# A minibinder against a Bacillota restriction endonuclease

The surface covered by this 64-residue minibinder comprised an exposed strand edge, a largely hydrophobic sheet face and the loops around them. The target was a restriction endonuclease from Bacillota, possibly a single domain of it.

Target sequence: MFIPLKDTVLEMSPIDFEKYALQVLKSKIKGLENVKFIHNKIIEAYDGNYQLDGYIEFEVMGVLYKTIVECKHYKYPISREIIQKVYDNLRAVGAHKGIVVSTSNFQSGAITYAKNHGIALIQLTESGENYKMRGRYNVILNRSYTPYNGGLPYIGVMVGSGLNDIGVTCSYLSPYSDKLKEFLIDIE

Starting binder: RKLKEGDIIDVTLSNGRELKVEIKKISEDGKYVEVKVLNPKTPPTAQEYSQIMFLVNIVFSNYQ

In silico complex, binder last:
């Protein structure tokens, strides 16, 4: 029986993208106790109700950590203004951290703002061969290239700025990398 | 903030390996990028090189 391949993340419905984003986060966050992942969380505050695409709650040594998740199913780059609105929600609901999961790339101003406001930026994209076929950039290493056609149809990549906003960081989300966990528990 | 020759990209691969990647050359049309892995403790595998190429592509798409 033929089973057609999944389409790109842009062809996913917004609600299906939100659910998938939380599933990816759940699969990549290991070693935390009493973890709760909630899709479509509503938090009542004094100035109204806040509907969050996702909400993560966990404990470290008896301390409760709260993280909001916002999903952006967009075709265009995510601007600094969009991240500023996420930060406003983060403060309104009393969360410690935010995660923005996007189908598109982030503008550099958004990356700088997010790092300085406790927000991780994650791009969900096609697996390597489909991404290269869209013709964005040809990358040359010092060796012959071997096409990589492996793994899941979609890949999570956490992007950020380097130390003191110098340089760039780019991390695969995987169970073997602690970068996302380190972000979630970093209170400084 | 445009990326330029000499800039360093700190990458973390799917196996958790951390590497530093230097931008060596950017073509005039901006579609072609040459990079170098700086002083790896062991040579990257073919699969690790493929992930580096993918991550560099992600970085450049974010820093247009």
């Amino acid at each position: 029986m033929f089973i057609p391949l999944k389409d790109t993340v842009l062809e996913m419905s917004p609600i299906d993208f939100e659910k998938y984003a939380l599933q990816v986060l759940k699969s990549k966050i290991k070693g935390l106790e009493n973890v709760k992942f909630i899709h479509n969380k509503i938090i009542e505050a004094y100035d109204g109700n806040y509907q969050l695409d996702g909400y993560i709650e966990f404990e470290v040594m008896g301390v409760l950590y709260k993280t909001i998740v916002e999903c952006k199913h967009y075709k265009y780059p995510i601007s600094r203004e969009i991240i500023q609105k996420v930060y406003d929600n983060l403060r309104a609901v009393g969360a410690h951290k935010g995660i923005v999961v996007s189908t598109s790339n982030f503008q550099s101003g958004a990356i700088t703002y997010a790092k300085n406001h406790g927000i991780a930026l994650i791009q969900l994209t096609e697996s390597g061969e489909n991404y290269k076929m869209r013709g964005r950039y040809n990358v040359i290493l010092n060796r012959s290239y071997t096409p990589y056609n492996g793994g899941l149809p979609y890949i999570g990549v956490m992007v950020g700025s380097g130390l003191n906003d110098i340089g760039v960081t780019c991390s695969y989300l995987s169970p073997y990398s602690d970068k996302l966990k380190e972000f979630l528990i970093d209170i400084e | 903030r445009k990326l330029k020759e000499g800039d360093i990209i700190d990458v973390t691969l799917s196996n958790g390996r951390e590497l530093k990647v230097e931008i060596k050359k950017i073509s005039e049309d901006g579609k072609y990028v040459e990079v170098k892995v700086l002083n790896p403790k062991t040579p990257p595998t073919a699969q690790e090189y493929s992930q580096i190429m993918f991550l560099v592509n992600i970085v450049f798409s974010n820093y247009q």

All structures were computed, and whether a substitution strengthened, weakened or preserved binding was likewise predicted rather than measured.

Initially, the binder's first strand paired with the backbone of target Val168, Cys170 and Tyr172, and its third strand with target Asn138 and Ile140. Its helix lay across target Val157, Cys170 and Tyr172, ending near Ile111. Each mutant was made from, and compared with, the best design so far, called the parent.

## Ser14Leu + Val33Ile

This mutant was expected to help binding and became the parent. In the loop after the binder's first strand, Leu14 kept serine's contact with target Tyr172 and backbone hydrogen bond to Ser174, and also reached Ile155. In the third strand, Ile33 made no steady contact, whereas valine had paired with target Asn138 and Ile140. Leucine's added hydrophobic contact was a plausible source of the gain, though neither substitution was tested alone.

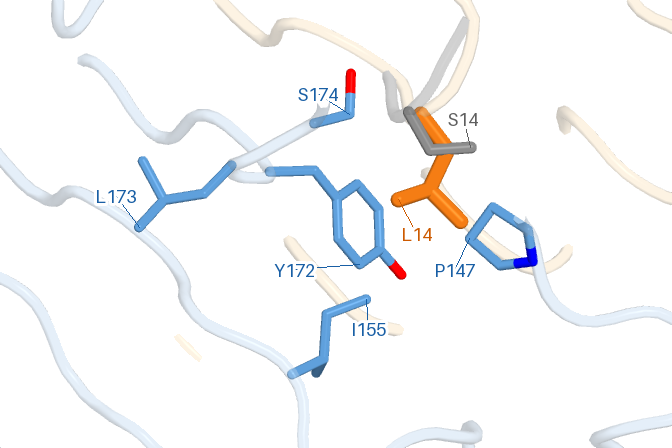
Ser14Leu near target Ile155, Tyr172 and Ser174, with the old side chain gray, the new one orange and target residues blue. These views use one predicted model apiece and draw its polar contacts as dashes; only those that persist from model to model count as bonds in the text.

## Gln51Tyr + Phe54Trp

The calculation strongly disfavored these helix substitutions and gave no reliable complex. Binder Gln51 had rested on target Tyr172, and Phe54 among Thr125, Ser127, Tyr131, Ile155 and Tyr172. Enlarging both neighbors may have crowded the site.

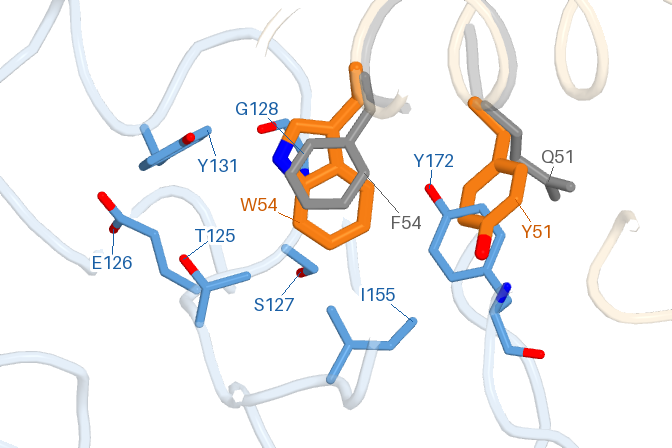
Phe54Trp and Gln51Tyr laid onto the parent's pose, near target Thr125, Tyr131, Ile155 and Tyr172.

## Ile9Gln + Thr12Trp

Together these were expected to hurt badly, and the binder's placement became uncertain. In its first strand, Ile9 had touched target Val168, while Thr12 had paired with Cys170 and Tyr172 and hydrogen-bonded to Ser171. Replacing strand-favoring, β-branched residues, and losing threonine's hydroxyl, may have loosened the pairing.

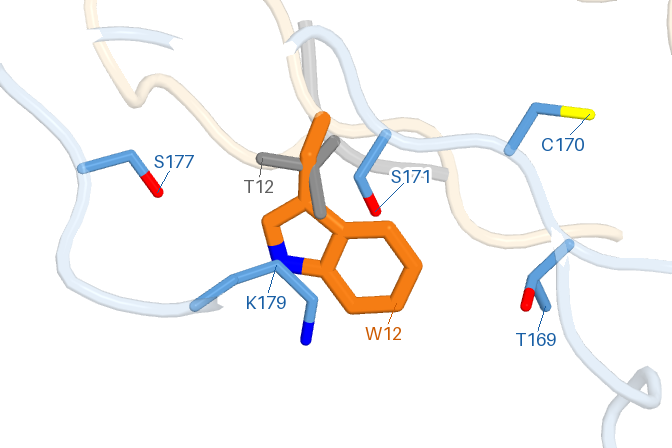
Thr12Trp beside target Thr169, Cys170, Ser171 and Lys179.

## Phe54Leu + Asn62Glu

This pair was also heavily disfavored, with no dependable binding mode. Leucine removed the binder's ring from between target Thr125 and Tyr172. At the helix end, Asn62 had hydrogen-bonded to target Gln123 and the Phe106 backbone; glutamate is longer, charged and lacks a side-chain donor. Either change could have been responsible.

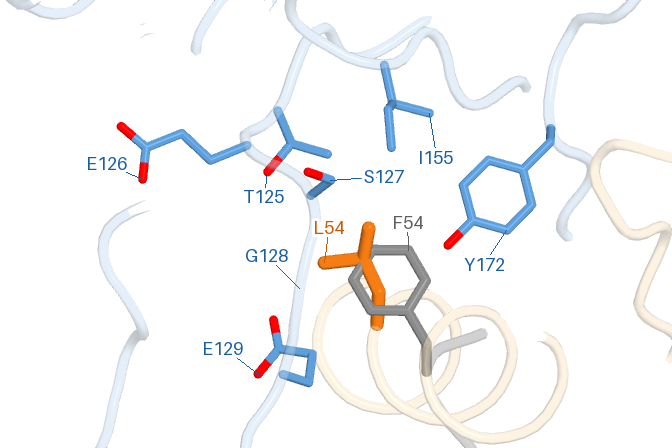
Phe54Leu near target Thr125 to Glu129, Ile155 and Tyr172.

## Gln47Asn + Ser50Asp

Predicted binding was essentially unchanged, so the parent stayed. Early in the binder's helix, Gln47 had lacked a steady partner and Ser50 had only grazed target Glu129. Asn47 brushed target Tyr148 and Asp50 lay against it, while binder Ile9 lost Val168. These positions seemed to contribute little in this parent.

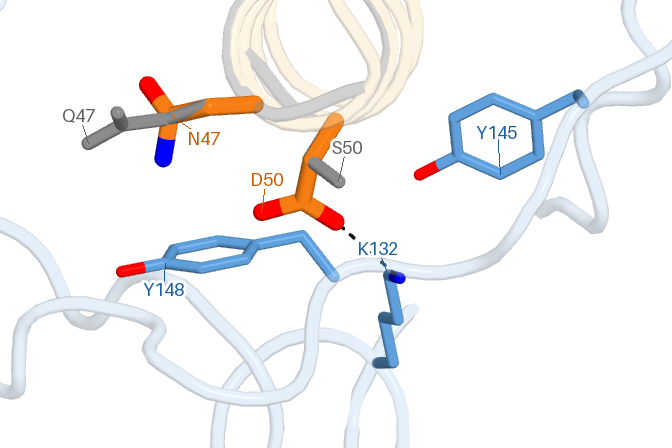
Ser50Asp and Gln47Asn near target Lys132, Tyr145 and Tyr148, with the old binder laid onto the new pose.

## Leu14Pro + Tyr63His

The calculation disfavored this mutant and could not place it confidently. Proline lacks an amide hydrogen and restricts the backbone, which may have disturbed the binder loop's bond to target Ser174. Near the binder's C terminus, histidine offered less hydrophobic surface than Tyr63 had laid on target Ser108, Ile111 and Val168.

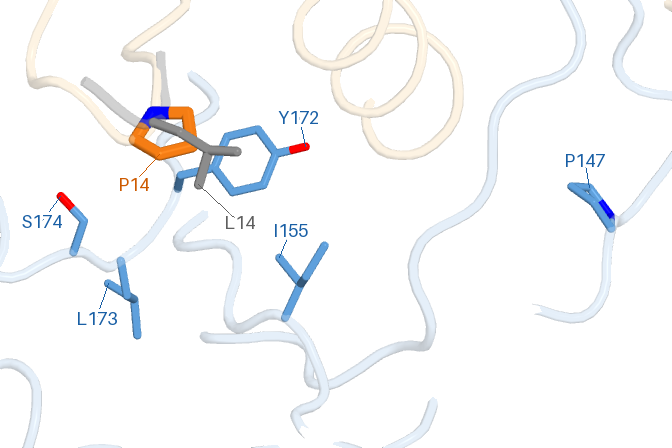
Leu14Pro near target Ile155, Tyr172 and Ser174.

## Gln51Ala + Tyr63Leu

These substitutions were expected to hurt, and no settled pose emerged. Alanine probably fell short of target Tyr172, which binder Gln51 had touched. Leucine kept position 63 hydrophobic but lacked tyrosine's broad face for covering target Ile111 and Val168.

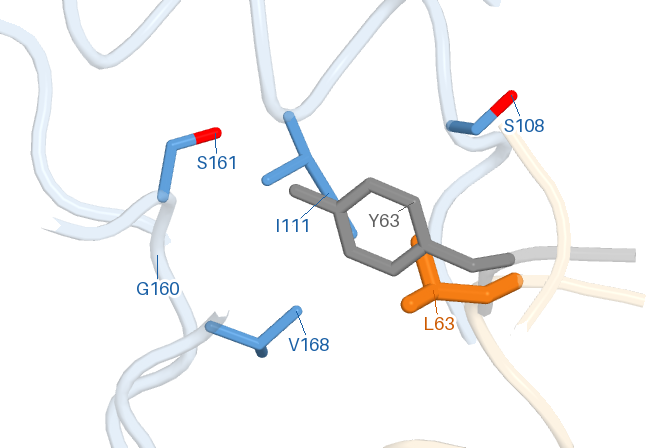
Tyr63Leu near target Ser108, Ile111 and Val168.

## Ile9Glu + Leu55Ile

A large loss of binding was predicted, without a trustworthy pose. Glutamate put a charge where binder Ile9 had met target Val168. Leu55, in mid-helix, had sat on target Val157, Cys170 and Tyr172; isoleucine is equally large, but its branching may have suited both patch and helix less well.

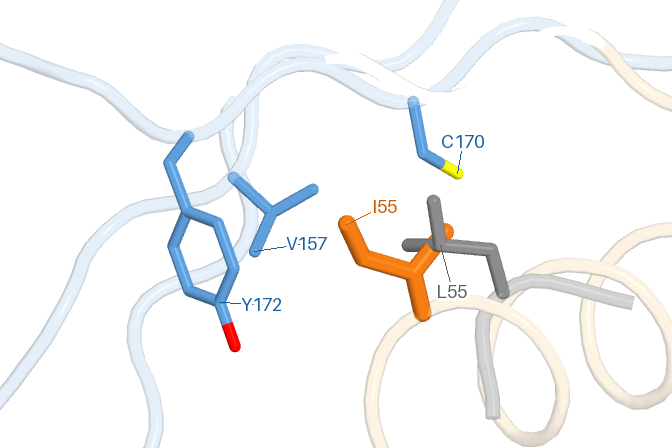
Leu55Ile over target Val157, Cys170 and Tyr172.

## Ile58Glu + Tyr63Ile

This combination was strongly disfavored, leaving the complex ill-defined. Binder Ile58 had contacted target Cys170 from the helix, so glutamate probably brought a charge into hydrophobic surroundings. Ile63 also removed the ring that had covered target Ile111 and Val168.

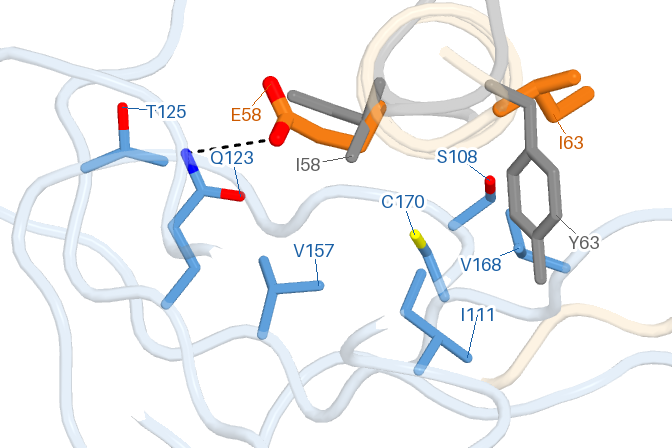
Ile58Glu and Tyr63Ile near target Ile111, Val157, Val168 and Cys170.

## Asn15Asp + Leu55Pro

The pair was expected to hurt severely, and docking was uncertain. Asn15, in a binder loop, had only skimmed target Tyr176. Proline was the likelier culprit, since it disrupts helical hydrogen bonding and replaced the leucine covering target Val157, Cys170 and Tyr172.

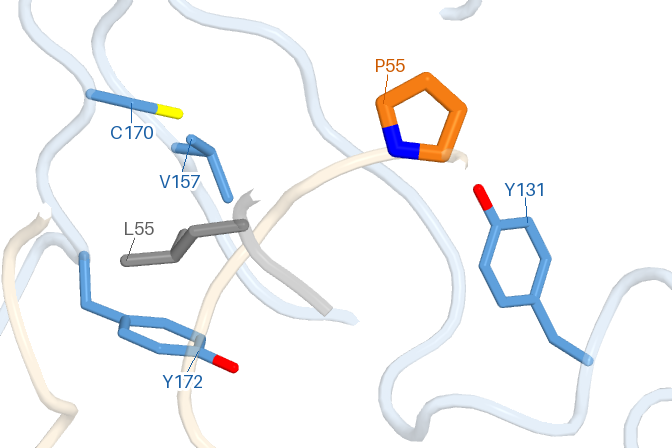
Leu55Pro laid onto the parent's pose, near target Tyr131, Val157, Cys170 and Tyr172.

## Gln51Leu + Leu55Tyr

The calculation weighed heavily against this mutant and found no convincing arrangement. Both binder positions had touched target Tyr172. Leucine removed the polar amide at 51, and tyrosine may have been too large for the space over target Val157 and Cys170.

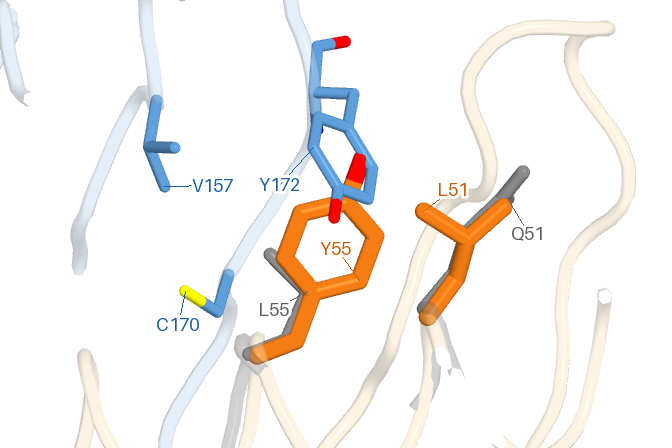
Gln51Leu and Leu55Tyr laid onto the parent's pose, by target Val157, Cys170 and Tyr172.

## Leu55Pro + Ile58Phe

These changes were sharply disfavored, again without a reliable pose. Both lay where the binder's helix had covered target Cys170. Because proline could have distorted the helix by itself, the result said little about phenylalanine at 58.

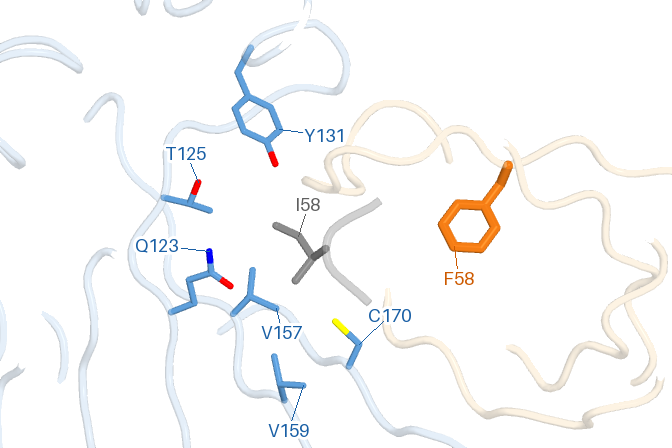
Ile58Phe laid onto the parent's pose, near target Val157, Val159 and Cys170.

## Val11Lys + Gln51Ile

This mutant was expected to hurt greatly, and its position on the target was unresolved. Binder Val11 had made only glancing contact with target Cys170, but lysine may have brought charge too near the hydrophobic patch. Isoleucine replaced the glutamine on target Tyr172 with a branched residue less suited to a helix.

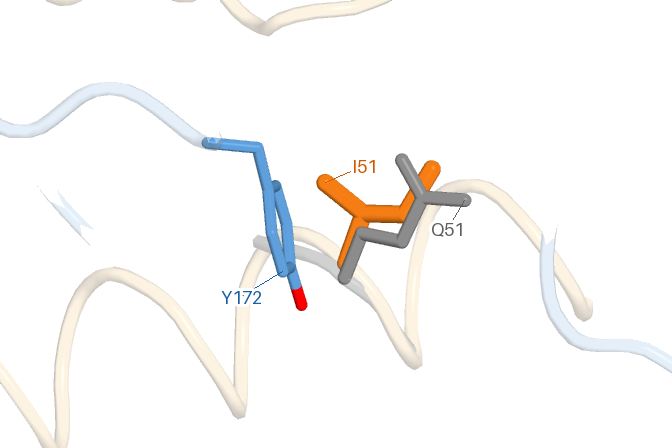
Gln51Ile laid onto the parent's pose, beside target Tyr172.

## Arg1Gln + Asn15Lys

The calculation disfavored this pair. Binder residue 1 kept its backbone hydrogen bond to target Ser108, and residue 15 still grazed Tyr176. Binder Ile9 lost Val168, but that had also happened without penalty in Gln47Asn + Ser50Asp, so the contacts did not explain the decline.

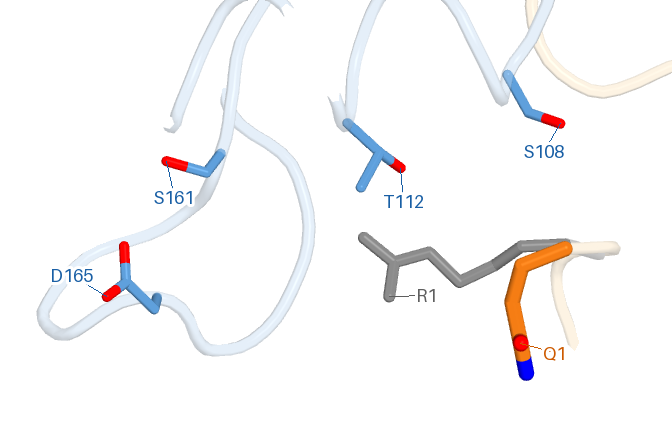
Arg1Gln near target Ser108, Thr112, Ser161 and Asp165.

## Asp10Gln + Asn62Tyr

Binding was expected to suffer. Binder Tyr62 kept the hydrogen bond to target Gln123 and reached Ile111, Val159 and Val168, but lost the bond to the Phe106 backbone. Gln10 touched target Leu163 and bonded to Thr169 instead of pairing with Val168 and Cys170. Binder Ile8 and Ile9 lost Val168, and Arg1 lost Ser108. The bulkier tyrosine may have gained packing by displacing the first strand.

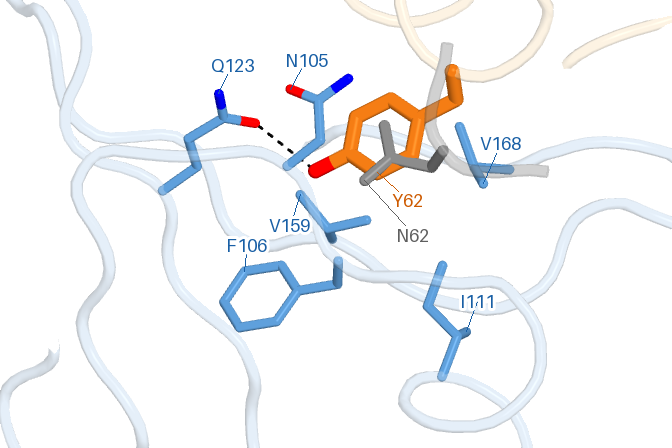
Asn62Tyr among target Asn105, Phe106, Ile111, Gln123, Val159 and Val168.

## Val11Met + Phe60Tyr

The calculation favored this mutant, which became the new parent. Binder Met11 brushed target Cys170 just as valine had. In the helix, Phe60 had lacked a steady contact in the parent, whereas Tyr60 lay against target Arg143, and binder Asn57 gained a hydrogen bond to that arginine. A polar aromatic ring suits a guanidinium group, making tyrosine the likelier contributor, though it was not isolated.

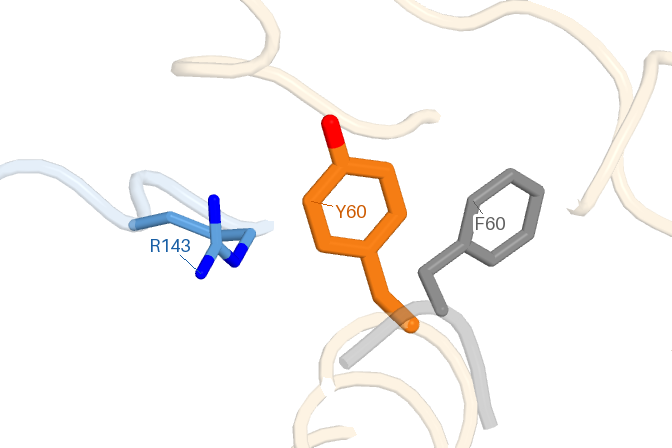
Phe60Tyr beside target Arg143.

## Asp10Gln + Gln51His

This pair was expected to hurt. Binder His51 still touched target Tyr172. Gln10 kept its backbone pairing with Val168 and Cys170 this time, so glutamine did not necessarily break the strand, but it lost aspartate's contact with Thr169. Binder Lys31 also left target Ser144. These small differences gave no clear explanation.

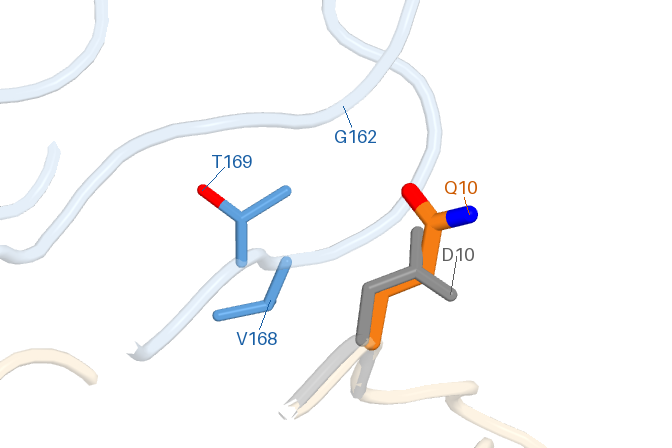
Asp10Gln near target Gly162, Val168 and Thr169.

## Glu34Asp + Phe54His

The calculation strongly favored this mutant, and it replaced the parent. Where binder Phe54 had only packed, His54 hydrogen-bonded to target Thr125, Tyr172 and the backbone of Glu126 and Gly128, while lying against Tyr131. Binder Ser50 gained bonds to the Gly128 and Glu129 backbone. In the third strand, Asp34 still touched target Ile140 but lost glutamate's bond to Asn138. Elsewhere, binder Val35 gained Val139, while Thr12 lost Lys179, Lys31 lost Ser144 and Ile58 lost Cys170.

Histidine probably satisfied polar groups that phenylalanine and leucine could not, without tryptophan's bulk, although Asp34 may have shared the credit.

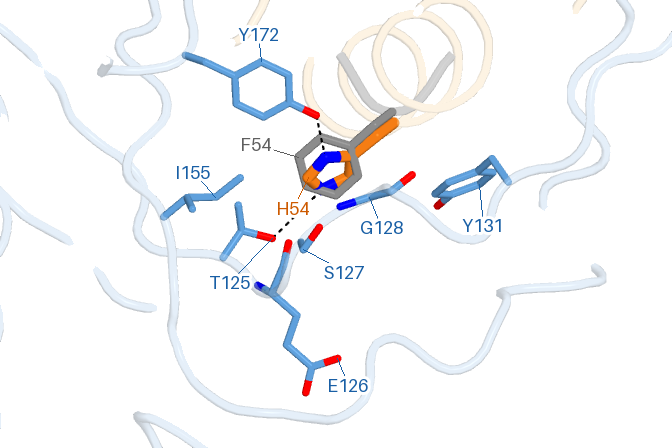
Phe54His among target Thr125 to Gly128, Tyr131, Ile155 and Tyr172.

## The resulting design

That last mutant was the best overall, with a confidently modelled interface and far better predicted binding than the start. It carried Val11Met + Ser14Leu + Val33Ile + Glu34Asp + Phe54His + Phe60Tyr.

Final binder: RKLKEGDIIDMTLLNGRELKVEIKKISEDGKYIDVKVLNPKTPPTAQEYSQIMHLVNIVYSNYQ

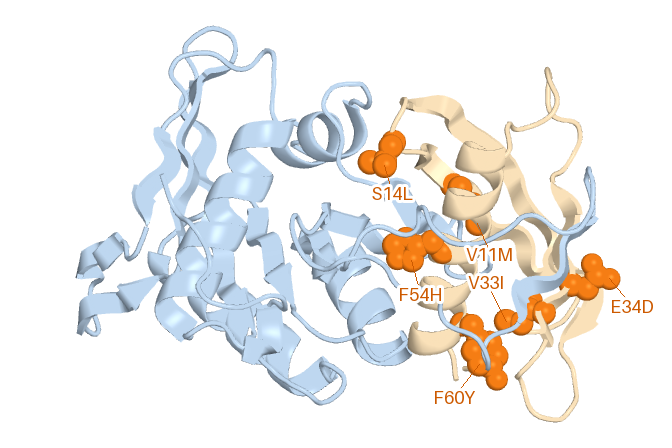
The final complex, with the target pale blue, the binder pale orange and side chains that differ from the start as orange spheres.

## What the target wanted

The predictions favored backbone pairing from binder Ile8, Asp10 and Thr12 to target Val168, Cys170 and Tyr172. The third strand also paired, finally with target Val139, Leu141 and Arg143, though its register varied between models.

On the sheet face, they favored aliphatic binder side chains: Leu55, Ile58 and Val59 over target Val157, Val168 and Cys170, with Ile9 and Leu14 at the margins. Around that core, they favored a small polar ring at 54 for the target's Thr125 to Gly128 stretch, Tyr60 and Asn57 against Arg143, a compact amide at 62 for the Phe106 backbone, and Tyr63 over Ile111.

Every mutant that replaced binder Gln51, Leu55, Asn62 or Tyr63 was disfavored, as were those with glutamine at 10, proline at 14 or in the helix, or charge at 9, 11 or 58. Because substitutions always came in pairs, these were patterns to avoid rather than verdicts on single residues.